A nanobody on a bacterial carrier domain, swap by swap

The most distinctive residue at this site is a serine at the start of a helix. In carrier domains, the conserved serine of this motif is where the phosphopantetheine arm is attached, the flexible tether that holds the cargo. The target here is a carrier domain-containing protein from Bacteria, and the chain shown may be one domain of a larger protein. The binder is a nanobody, a single antibody domain that reaches its target mainly through three loops, CDR1, CDR2 and CDR3. Both chains are numbered sequentially from their first residue.

Target sequence: MTEILLKIINEILDRNGKESLQTLDVQLSLRNDLGFDSLDLAVLTVKIEDQFGIDIFQNGIVDKVYEIINVVSRSE

Starting binder sequence: QVQLVESGGGLVQPGGSLRLSCAASGFTSSIAIMAWFRQAPGKEREGVSWLRTRRGSTTYVDSVKDRFTISRHNANNTVYLQMNMLKPEDTAIYYCAALARVGSYSSGDYEFYWGQGTQVTVSS

In silico complex, binder last:
């Protein structure tokens, strides 16, 4: 699960011309640390839905990586 | 020849309502997201609401939650944004956007398509 999430995040970073992460720090902020804007968040939710069949933003927009992991883990 | 056409913008008093619509045509692959973005003067364009087409789930930014409703006609690629209890800070150009898969590459490439925008002005 975390390996797949890291891959998805790195795909978005690569699209933005940024360096890939080596490891997934669960305290990272999507907006402040990874620089994701609203477009990036839309791509993220689609890629996660494709992979896990869940909507990580169902209860509002999340920002921290651990929030994503919590939603995905509860739904598996 | 992909097209997104917005309509329904205008001038409205605070507390009023508007309904925006967006007609999508010319797409050859399935649309994954239909969305509304907005851009206020001097600000970055920001997401307002997303509708994921696979399961119909909806997402709203906190500032519009419980005031705005995104919906879709099942028979066509038309999405709506019902805006209630409008405030001056909702003043912006509202853009319809579609996120669609491009090509068949395993990389999962997606591309955004944008409408021309429709002005919403909330002023007394």
């Amino acid at each position: 699960m975390t390996e797949i999430l890291l891959k998805i995040i790195n795909e978005i970073l690569d699209r933005n011309g940024k360096e890939s992460l080596q490891t997934l720090d669960v305290q990272l902020s999507l907006r402040n640390d990874l620089g994701f804007d609203s477009l990036d968040l839309a791509v993220l939710t689609v890629k996660i839905e494709d992979q896990f069949g869940i909507d990580i933003f169902q209860n509002g927009i999340v920002d921290k990586v651990y929030e994503i992991i919590n939603v995905v883990s509860r739904s598996e | 020849q992909v097209q997104l056409v917005e309509s329904g913008g205008g001038l409205v008093q605070p507390g009023g309502s508007l309904r925006l619509s967006c007609a999508a045509s010319g797409f050859t692959s399935s649309i994954a997201i239909m969305a509304w973005f907005r851009q206020a003067p001097g600000k970055e364009r920001e997401g307002v609401s997303w509708l994921r087409t696979r399961r119909g789930s909806t997402t709203y930014v906190d500032s519009v939650k419980d005031r705005f409703t995104i919906s879709r006609h099942n028979a066509n690629n038309t999405v709506y944004l019902q805006m209630n209890m409008l405030k001056p800070e909702d003043t912006a150009i509202y853009y319809c956007a579609a996120l669609a898969r491009v090509g068949s590459y395993s990389s999962g490439d997606y591309e955004f398509y944008w409408g021309q925008g429709t002005q919403v002005t909330v002023s007394s």

The serine is S38 of the target. Beside it, the helix residues L39, A42, V43 and V46 form a nonpolar strip. Around that strip lie charged residues: R15 and K47 are positive, E49 and D50 negative. A loop beyond them carries D55, F57 and Q58, with D55 adding another negative charge. A binder therefore has to satisfy a greasy centre and a charged rim together.

In the starting design, the binder's A32 and I33 (CDR1) and L99 (CDR3) lie against the nonpolar strip, and F112 (CDR3) covers L39. Y110 (CDR3) touches V46 and hydrogen bonds to D50, while its backbone hydrogen bonds to R15. In CDR2, R52 forms a salt bridge with D55. Every structure and outcome below is computed, not measured; the predictions may be mistaken, and whether any of these designs really binds is unknown. Each candidate is compared with the parent sequence, meaning the best design so far.

The first candidate carries two CDR2 swaps, R55S and S57R. In the parent sequence, R55 comes only loosely near the target's E49 and G53, while S57 hydrogen bonds to D55. The candidate ranks about level with its parent, which stays in place. The new R57 contacts D55 and forms a salt bridge with it, S55 has no lasting contact, and F112 gains A42. D55 already has R52 as a positive partner, so a second arginine there may add little.

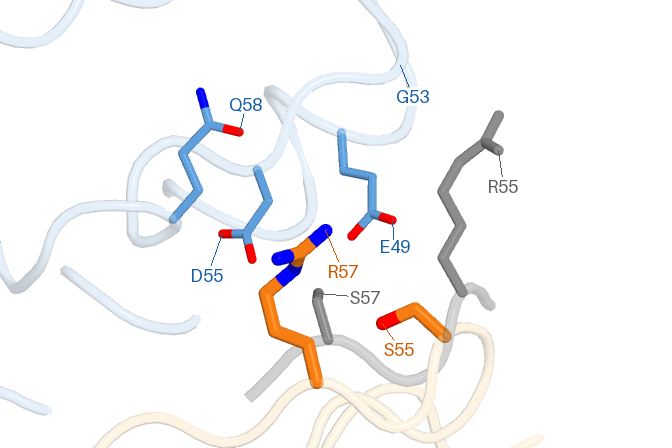
Close-up of R55S and S57R near target residues E49, G53, D55 and Q58, with the old side chains gray, the new ones orange and the target's residues blue. Dashes in these pictures mark polar contacts in a single prediction; only those that persist from model to model count as bonds in the text.

The next candidate combines R52Y with S57R, again in CDR2. R52 holds D55 through its salt bridge, and S57 hydrogen bonds to the same aspartate. This time the candidate ranks higher, and both swaps are carried forward. Y52 now rests on T45, while R57 takes over the salt bridge to D55 and also reaches F57 and Q58. Some framework contacts go, including both of those to S38. Probably the gain comes from sharing the work: one residue meets the charge and an aromatic one covers the helix. The pair was tried together, so neither swap earns the credit alone.

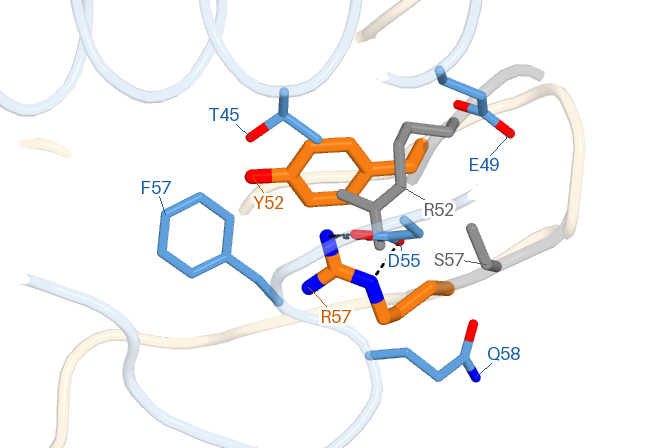
Close-up of R52Y and S57R near target residues T45, E49, D55, F57 and Q58.

R54K and Y110E come next. R54 (CDR2) forms salt bridges with E49 and D50, and Y110 (CDR3) touches V46 and D50, hydrogen bonds to D50, and uses its backbone to hydrogen bond to R15. The modelled interface deteriorates, and the parent sequence stays. K54 still touches E49 but loses both salt bridges. E110 keeps the backbone bond and gains a salt bridge with K47, yet its negative charge now sits close to D50. That repulsion is a likely part of the loss.

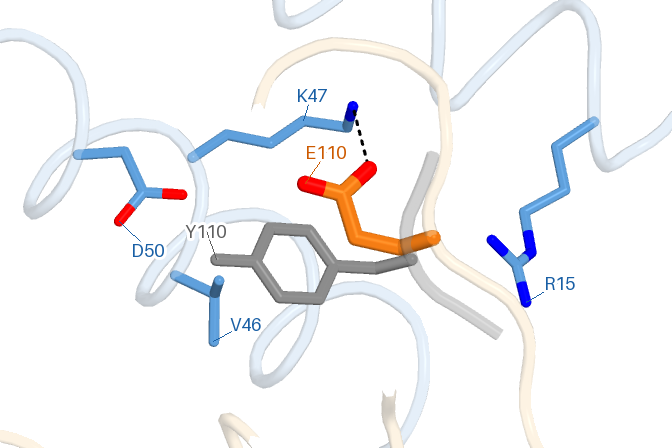
Close-up of Y110E near target residues R15, V46, K47 and D50.

The following candidate pairs R55I in CDR2 with F112Q in CDR3. In the current parent, R55 forms a salt bridge with E49 and its side chain hydrogen bonds to the backbone of G53; F112 covers L39. The modelled interaction gets much weaker, and neither swap is kept. The model settles on no reliable placement, so new contacts cannot be read. One plausible factor is that glutamine sets a polar side chain against the nonpolar L39.

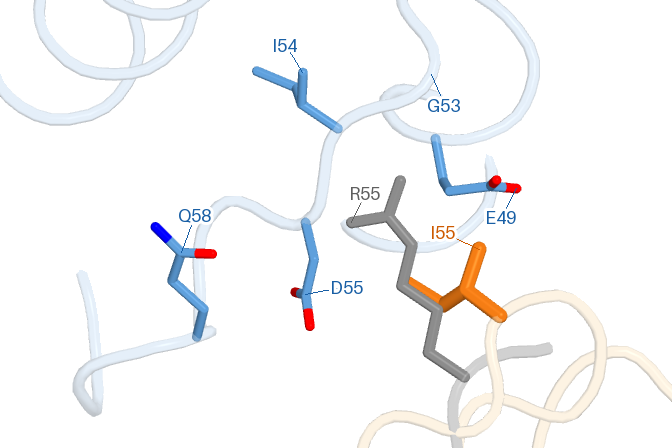
Close-up of R55I near target residues E49, G53, I54, D55 and Q58.

Another candidate joins R57M to Y110W. R57 is the residue that forms the salt bridge with D55 and touches F57 and Q58, and Y110 links R15, V46 and D50 as before. The candidate ranks far lower, so the parent sequence is unchanged. Once more the predicted pose is too uncertain to interpret in detail. Methionine has no charge to offer D55, which may explain part of the drop.

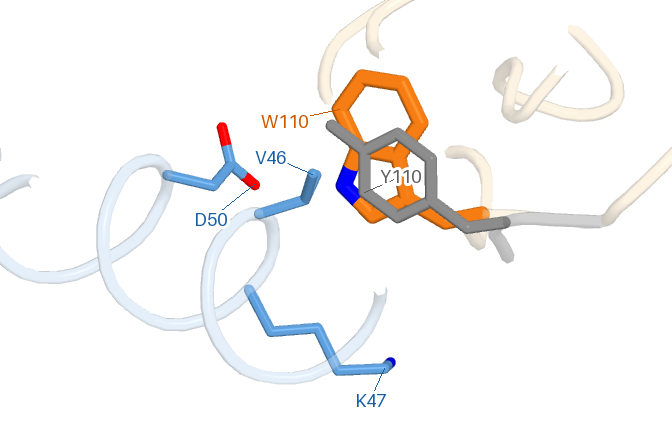
Close-up of Y110W near target residues V46, K47 and D50.

R55P and R101N are tried together next. R55 pairs with E49 and hydrogen bonds to the backbone of G53, while R101, in CDR3, forms a salt bridge with D50. Predicted binding weakens greatly, and both arginines remain in the parent sequence. No trustworthy pose emerges. Both swaps remove a positive charge facing an acidic residue, a likely cost, though the result cannot be divided between them.

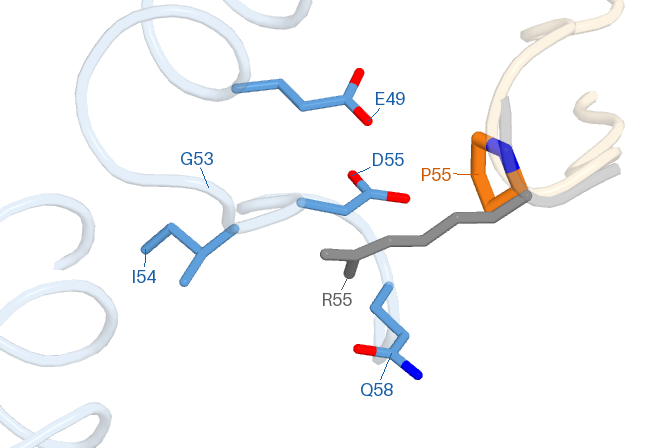
Close-up of R55P near target residues E49, G53, I54, D55 and Q58.

Attention moves to the greasy centre with L99M and F112V, both in CDR3. L99 lies against V43 and V46, and F112 against L39. The candidate ranks lower and is not adopted. M99 keeps the old contacts and adds A42, V112 still touches L39, and the backbone of G108 gains a hydrogen bond to K47. However, W50 loses A42 and Y110 loses its packing against D50. Valine is smaller than phenylalanine and has no ring, so it may cover L39 less fully.

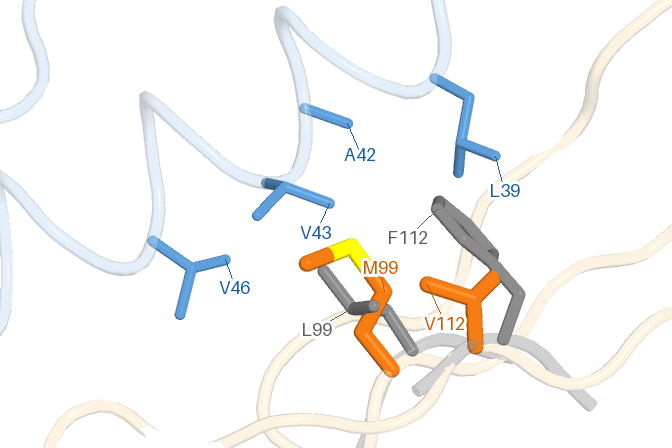
Close-up of L99M and F112V near target residues L39, A42, V43 and V46.

A single swap follows: A32P, in CDR1. A32 makes a small nonpolar contact with V46. The modelled interface improves, and P32 joins the parent sequence. P32 still touches V46, and L99 gains A42. Proline is larger than alanine but still nonpolar, so it may suit this patch slightly better. Because nothing else changes, the gain belongs to this swap.

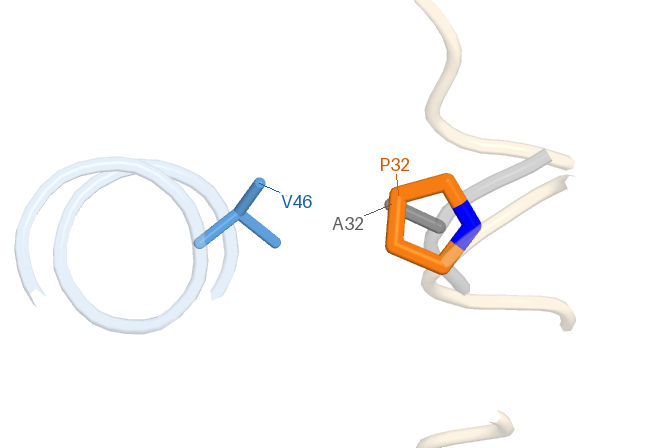
Close-up of A32P near target residue V46.

The next candidate makes L99F and Y110R. L99 now spans A42, V43 and V46. Y110 touches V46, K47 and D50, hydrogen bonds to D50, and holds R15 through its backbone. This candidate is predicted to weaken binding, and the parent sequence stands. F99 loses A42. R110 gains a salt bridge with D50 but gives up the backbone bond to R15 and the contact with K47. Elsewhere, Y52 gains V46 and E49, while R55 and R57 each lose a contact. Arginine's charge suits D50 but not the nearby R15 and K47, a possible reason for the decline.

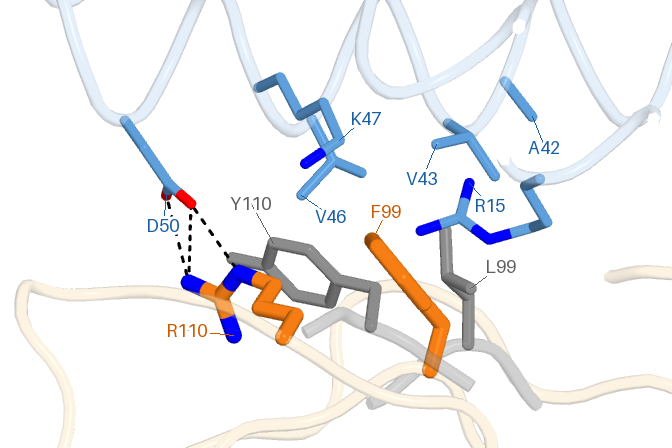
Close-up of L99F and Y110R near target residues R15, A42, V43, V46, K47 and D50.

Y52R and R55L form the next pair, both in CDR2. Y52 rests on T45; R55 pairs with E49, hydrogen bonds to the backbone of G53 and touches I54. The candidate ranks far lower and is set aside. R52 keeps T45 and regains a salt bridge with D55, but L55 is left with only faint contact to E49 and D55. W50 loses A42, and R57 loses F57. Leucine can neither pair with E49 nor hydrogen bond through its side chain, which probably hurts on this polar rim.

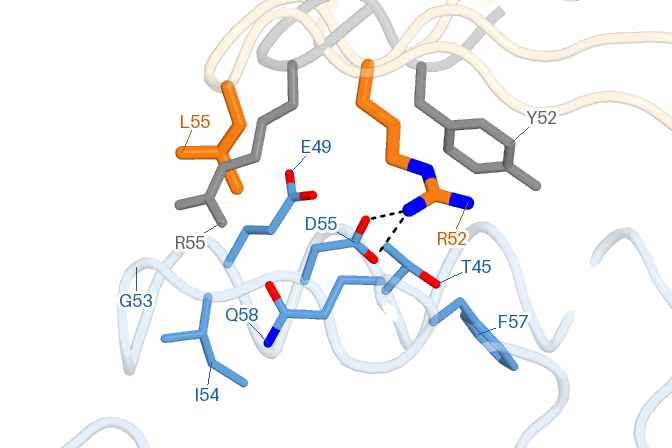
Close-up of Y52R and R55L near target residues T45, E49, G53, I54, D55 and F57.

Position 52 is then tested alone, with Y52S. The tyrosine's steady contact is with T45. The modelled interaction gets weaker, and Y52 stays. S52 only grazes E49, although E111 elsewhere gains a salt bridge with R15. Serine is small and has no aromatic ring, so the likely loss is cover over the helix. With no second swap, this result shows that serine is the poorer choice here in the model.

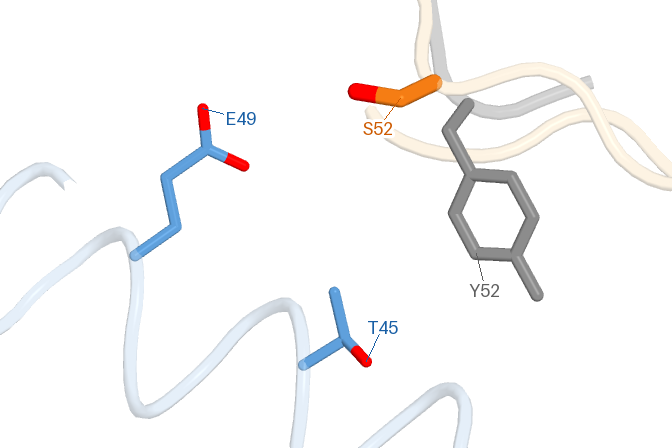
Close-up of Y52S near target residues T45 and E49.

Y52Q and L99I come as a pair. Y52 covers T45, and L99 touches A42, V43 and V46. The modelled interface deteriorates sharply, leaving the parent sequence as it was. Q52 turns to D55 with a hydrogen bond, while I99 keeps only a weak touch on A42. R54 loses its packing on E49 and its salt bridge with D50, and Y110 loses its packing on D50, though the backbone of G108 gains K47. Isoleucine is as greasy as leucine but branches differently, so shape may matter at position 99; the pairing leaves this open.

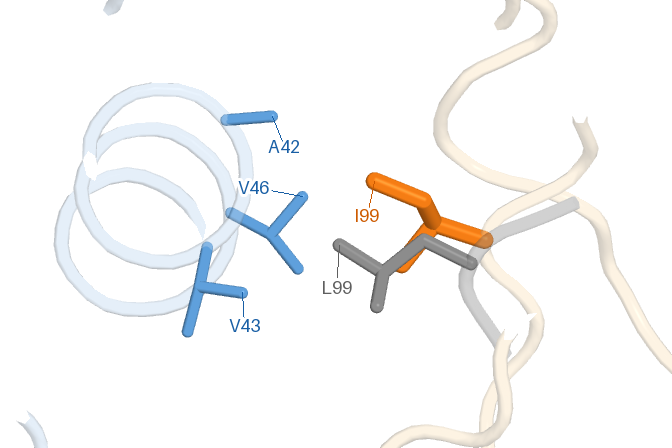
Close-up of L99I near target residues A42, V43 and V46.

The next candidate brings back R55S, now beside S104Y in CDR3. R55 has its salt bridge with E49, its bond to the backbone of G53 and its contact with I54; S104 has no lasting contact with the target. The candidate is predicted to strengthen binding, and both swaps are carried forward. S55 touches and hydrogen bonds to D55, and its backbone hydrogen bonds to Q58. Y104 still meets nothing steadily. A small polar residue seems to fit this loop, but the contacts cannot rule out a contribution from Y104.

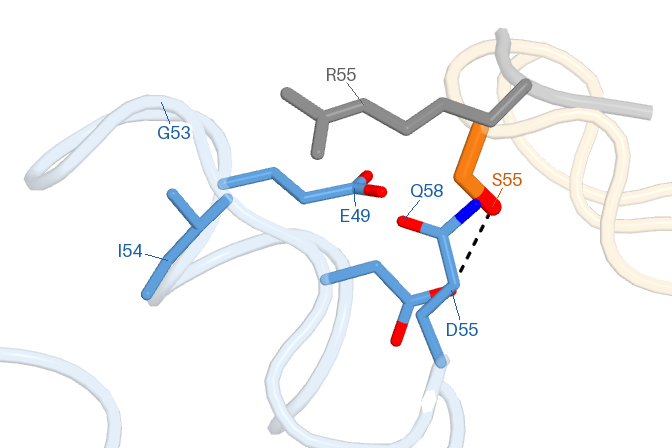
Close-up of R55S near target residues E49, G53, I54, D55 and Q58.

D109N and F112Y, both in CDR3, make up the next candidate. D109 forms salt bridges with R15 and K47, and F112 covers L39. The candidate ranks lower, and the parent sequence holds. N109 has no steady contact. Y112 still covers L39 and adds a side-chain hydrogen bond to its backbone, while Y110 loses K47. Asparagine lacks the negative charge that R15 and K47 attract, so the extra bond from Y112 may not make up for it.

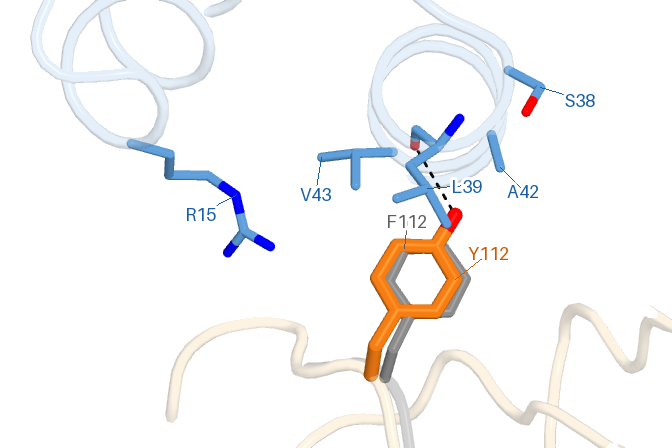
Close-up of F112Y near target residues R15, S38, L39, A42 and V43.

I33L in CDR1 meets R54W in CDR2. I33 lies against A42 and V46; R54 forms salt bridges with E49 and D50, and its side chain hydrogen bonds to the backbone of V46. The modelled interaction gets weaker, and neither swap is retained. L33 holds A42 and V46 only loosely, and W54 touches E49 and D50 without a salt bridge. Y52 gains A42, but L99 loses it, Y110 loses K47, and D109 comes near the like-charged E11. Tryptophan brings bulk but no charge for the two acids, a probable weakness.

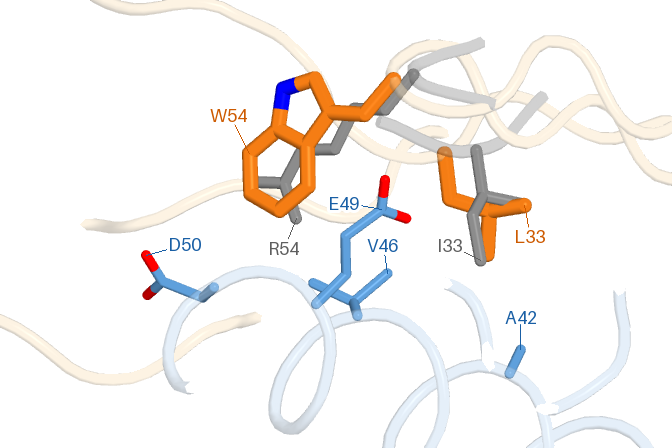
Close-up of I33L and R54W near target residues A42, V46, E49 and D50.

The next pair is R54Y with Y110R. R54 holds E49, D50 and the backbone of V46, while Y110 reaches R15, V46, K47 and D50. The candidate ranks far lower, and the parent sequence is kept. The predicted placement is unreliable, so no contact can be blamed directly. Losing the positive charge at position 54 is one likely cost.

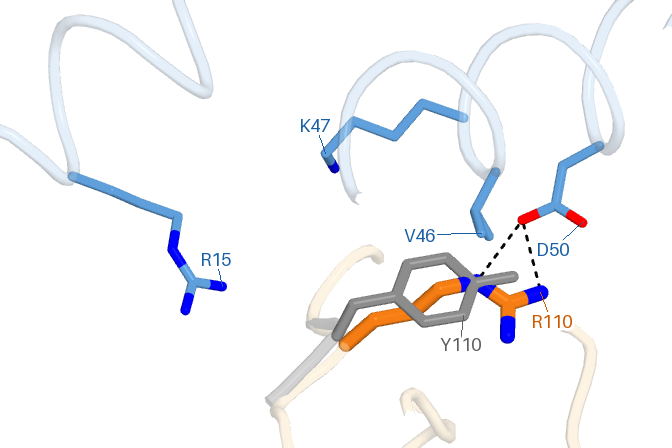
Close-up of Y110R near target residues R15, V46, K47 and D50.

Two CDR2 positions away from the contact surface change next: T53S and T58I. Neither threonine steadily touches the target. The modelled interface improves, and both swaps enter the parent sequence. S53 and I58 make no lasting contact either, so the contacts do not explain the gain or show which swap matters.

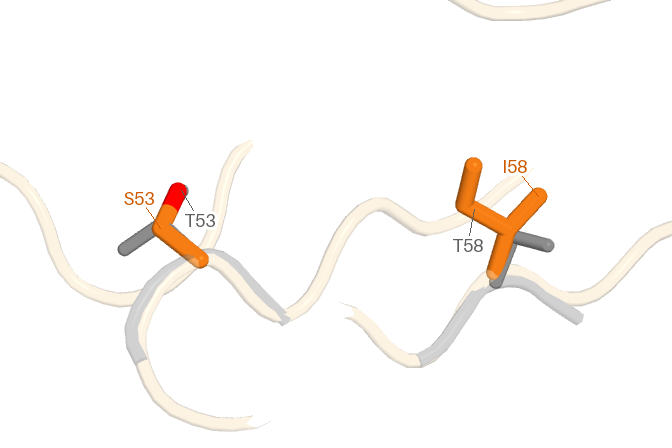
Close-up of T53S and T58I, with no target residue close enough to be drawn.

One more candidate combines I33H in CDR1 with R101H in CDR3. I33 touches A42 and V46, and R101 forms a salt bridge with D50. Predicted binding weakens greatly, so the parent sequence does not change. No dependable pose results. Histidine is more polar than isoleucine, a probable mismatch with A42 and V46, but R101H may matter as much.

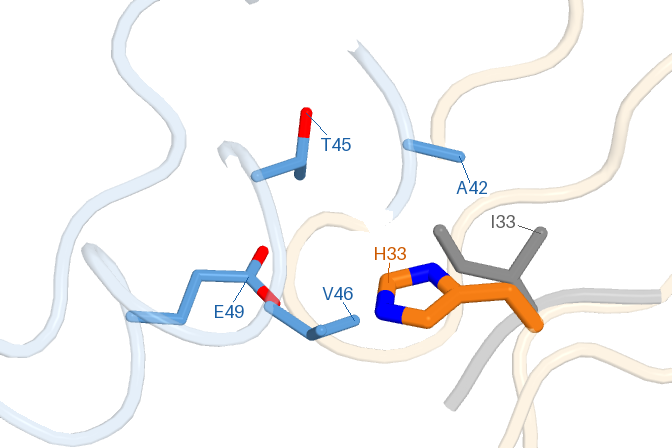
Close-up of I33H, laid onto the earlier design's pose, near target residues A42, T45, V46 and E49.

That was the last candidate. The overall best is the parent sequence with R52Y, S57R, A32P, R55S, S104Y, T53S and T58I, and it ranks far higher than the starting design.

Final binder sequence: QVQLVESGGGLVQPGGSLRLSCAASGFTSSIPIMAWFRQAPGKEREGVSWLYSRSGRITYVDSVKDRFTISRHNANNTVYLQMNMLKPEDTAIYYCAALARVGYYSSGDYEFYWGQGTQVTVSS

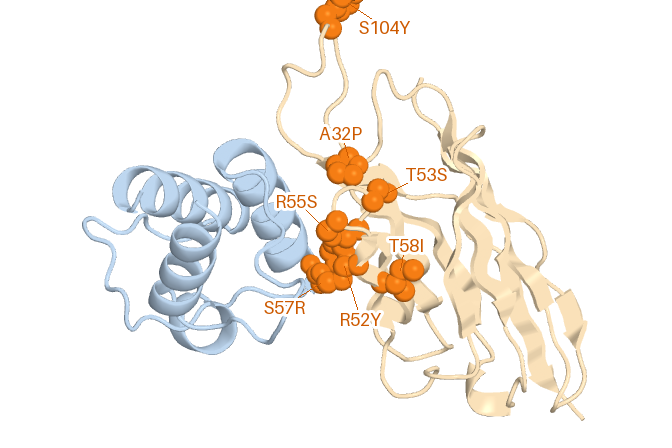
The whole final complex, with the target pale blue, the binder pale orange and the side chains that differ from the start shown as orange spheres.

What does this target want from a binder? The predictions favor a nonpolar core against L39, A42, V43 and V46. P32 is supported by a swap made alone. I33, L99 and F112 outrank every replacement tried, but those replacements always came with a second swap, so the preference is likely rather than proven. Polar or differently shaped side chains look risky there.

Around the core, the predictions favor charges that oppose the target's own. R54 faces E49 and D50, R101 faces D50, R57 faces D55, and D109 faces R15 and K47. Candidates that removed any of these charges ranked lower, again always in pairs. Y110 sits where positive and negative target residues meet, and its uncharged, polar aromatic side chain is favored over glutamate, arginine and tryptophan, with the same caution.

At position 52, tyrosine over T45 is favored, and serine is clearly poorer when tested alone. At position 55, small, polar serine is favored beside D55 and Q58, while isoleucine, proline and leucine all appear in much weaker candidates. The gains involving positions 53, 58 and 104 remain unexplained by contacts, so they are better treated as leads to test one at a time than as rules.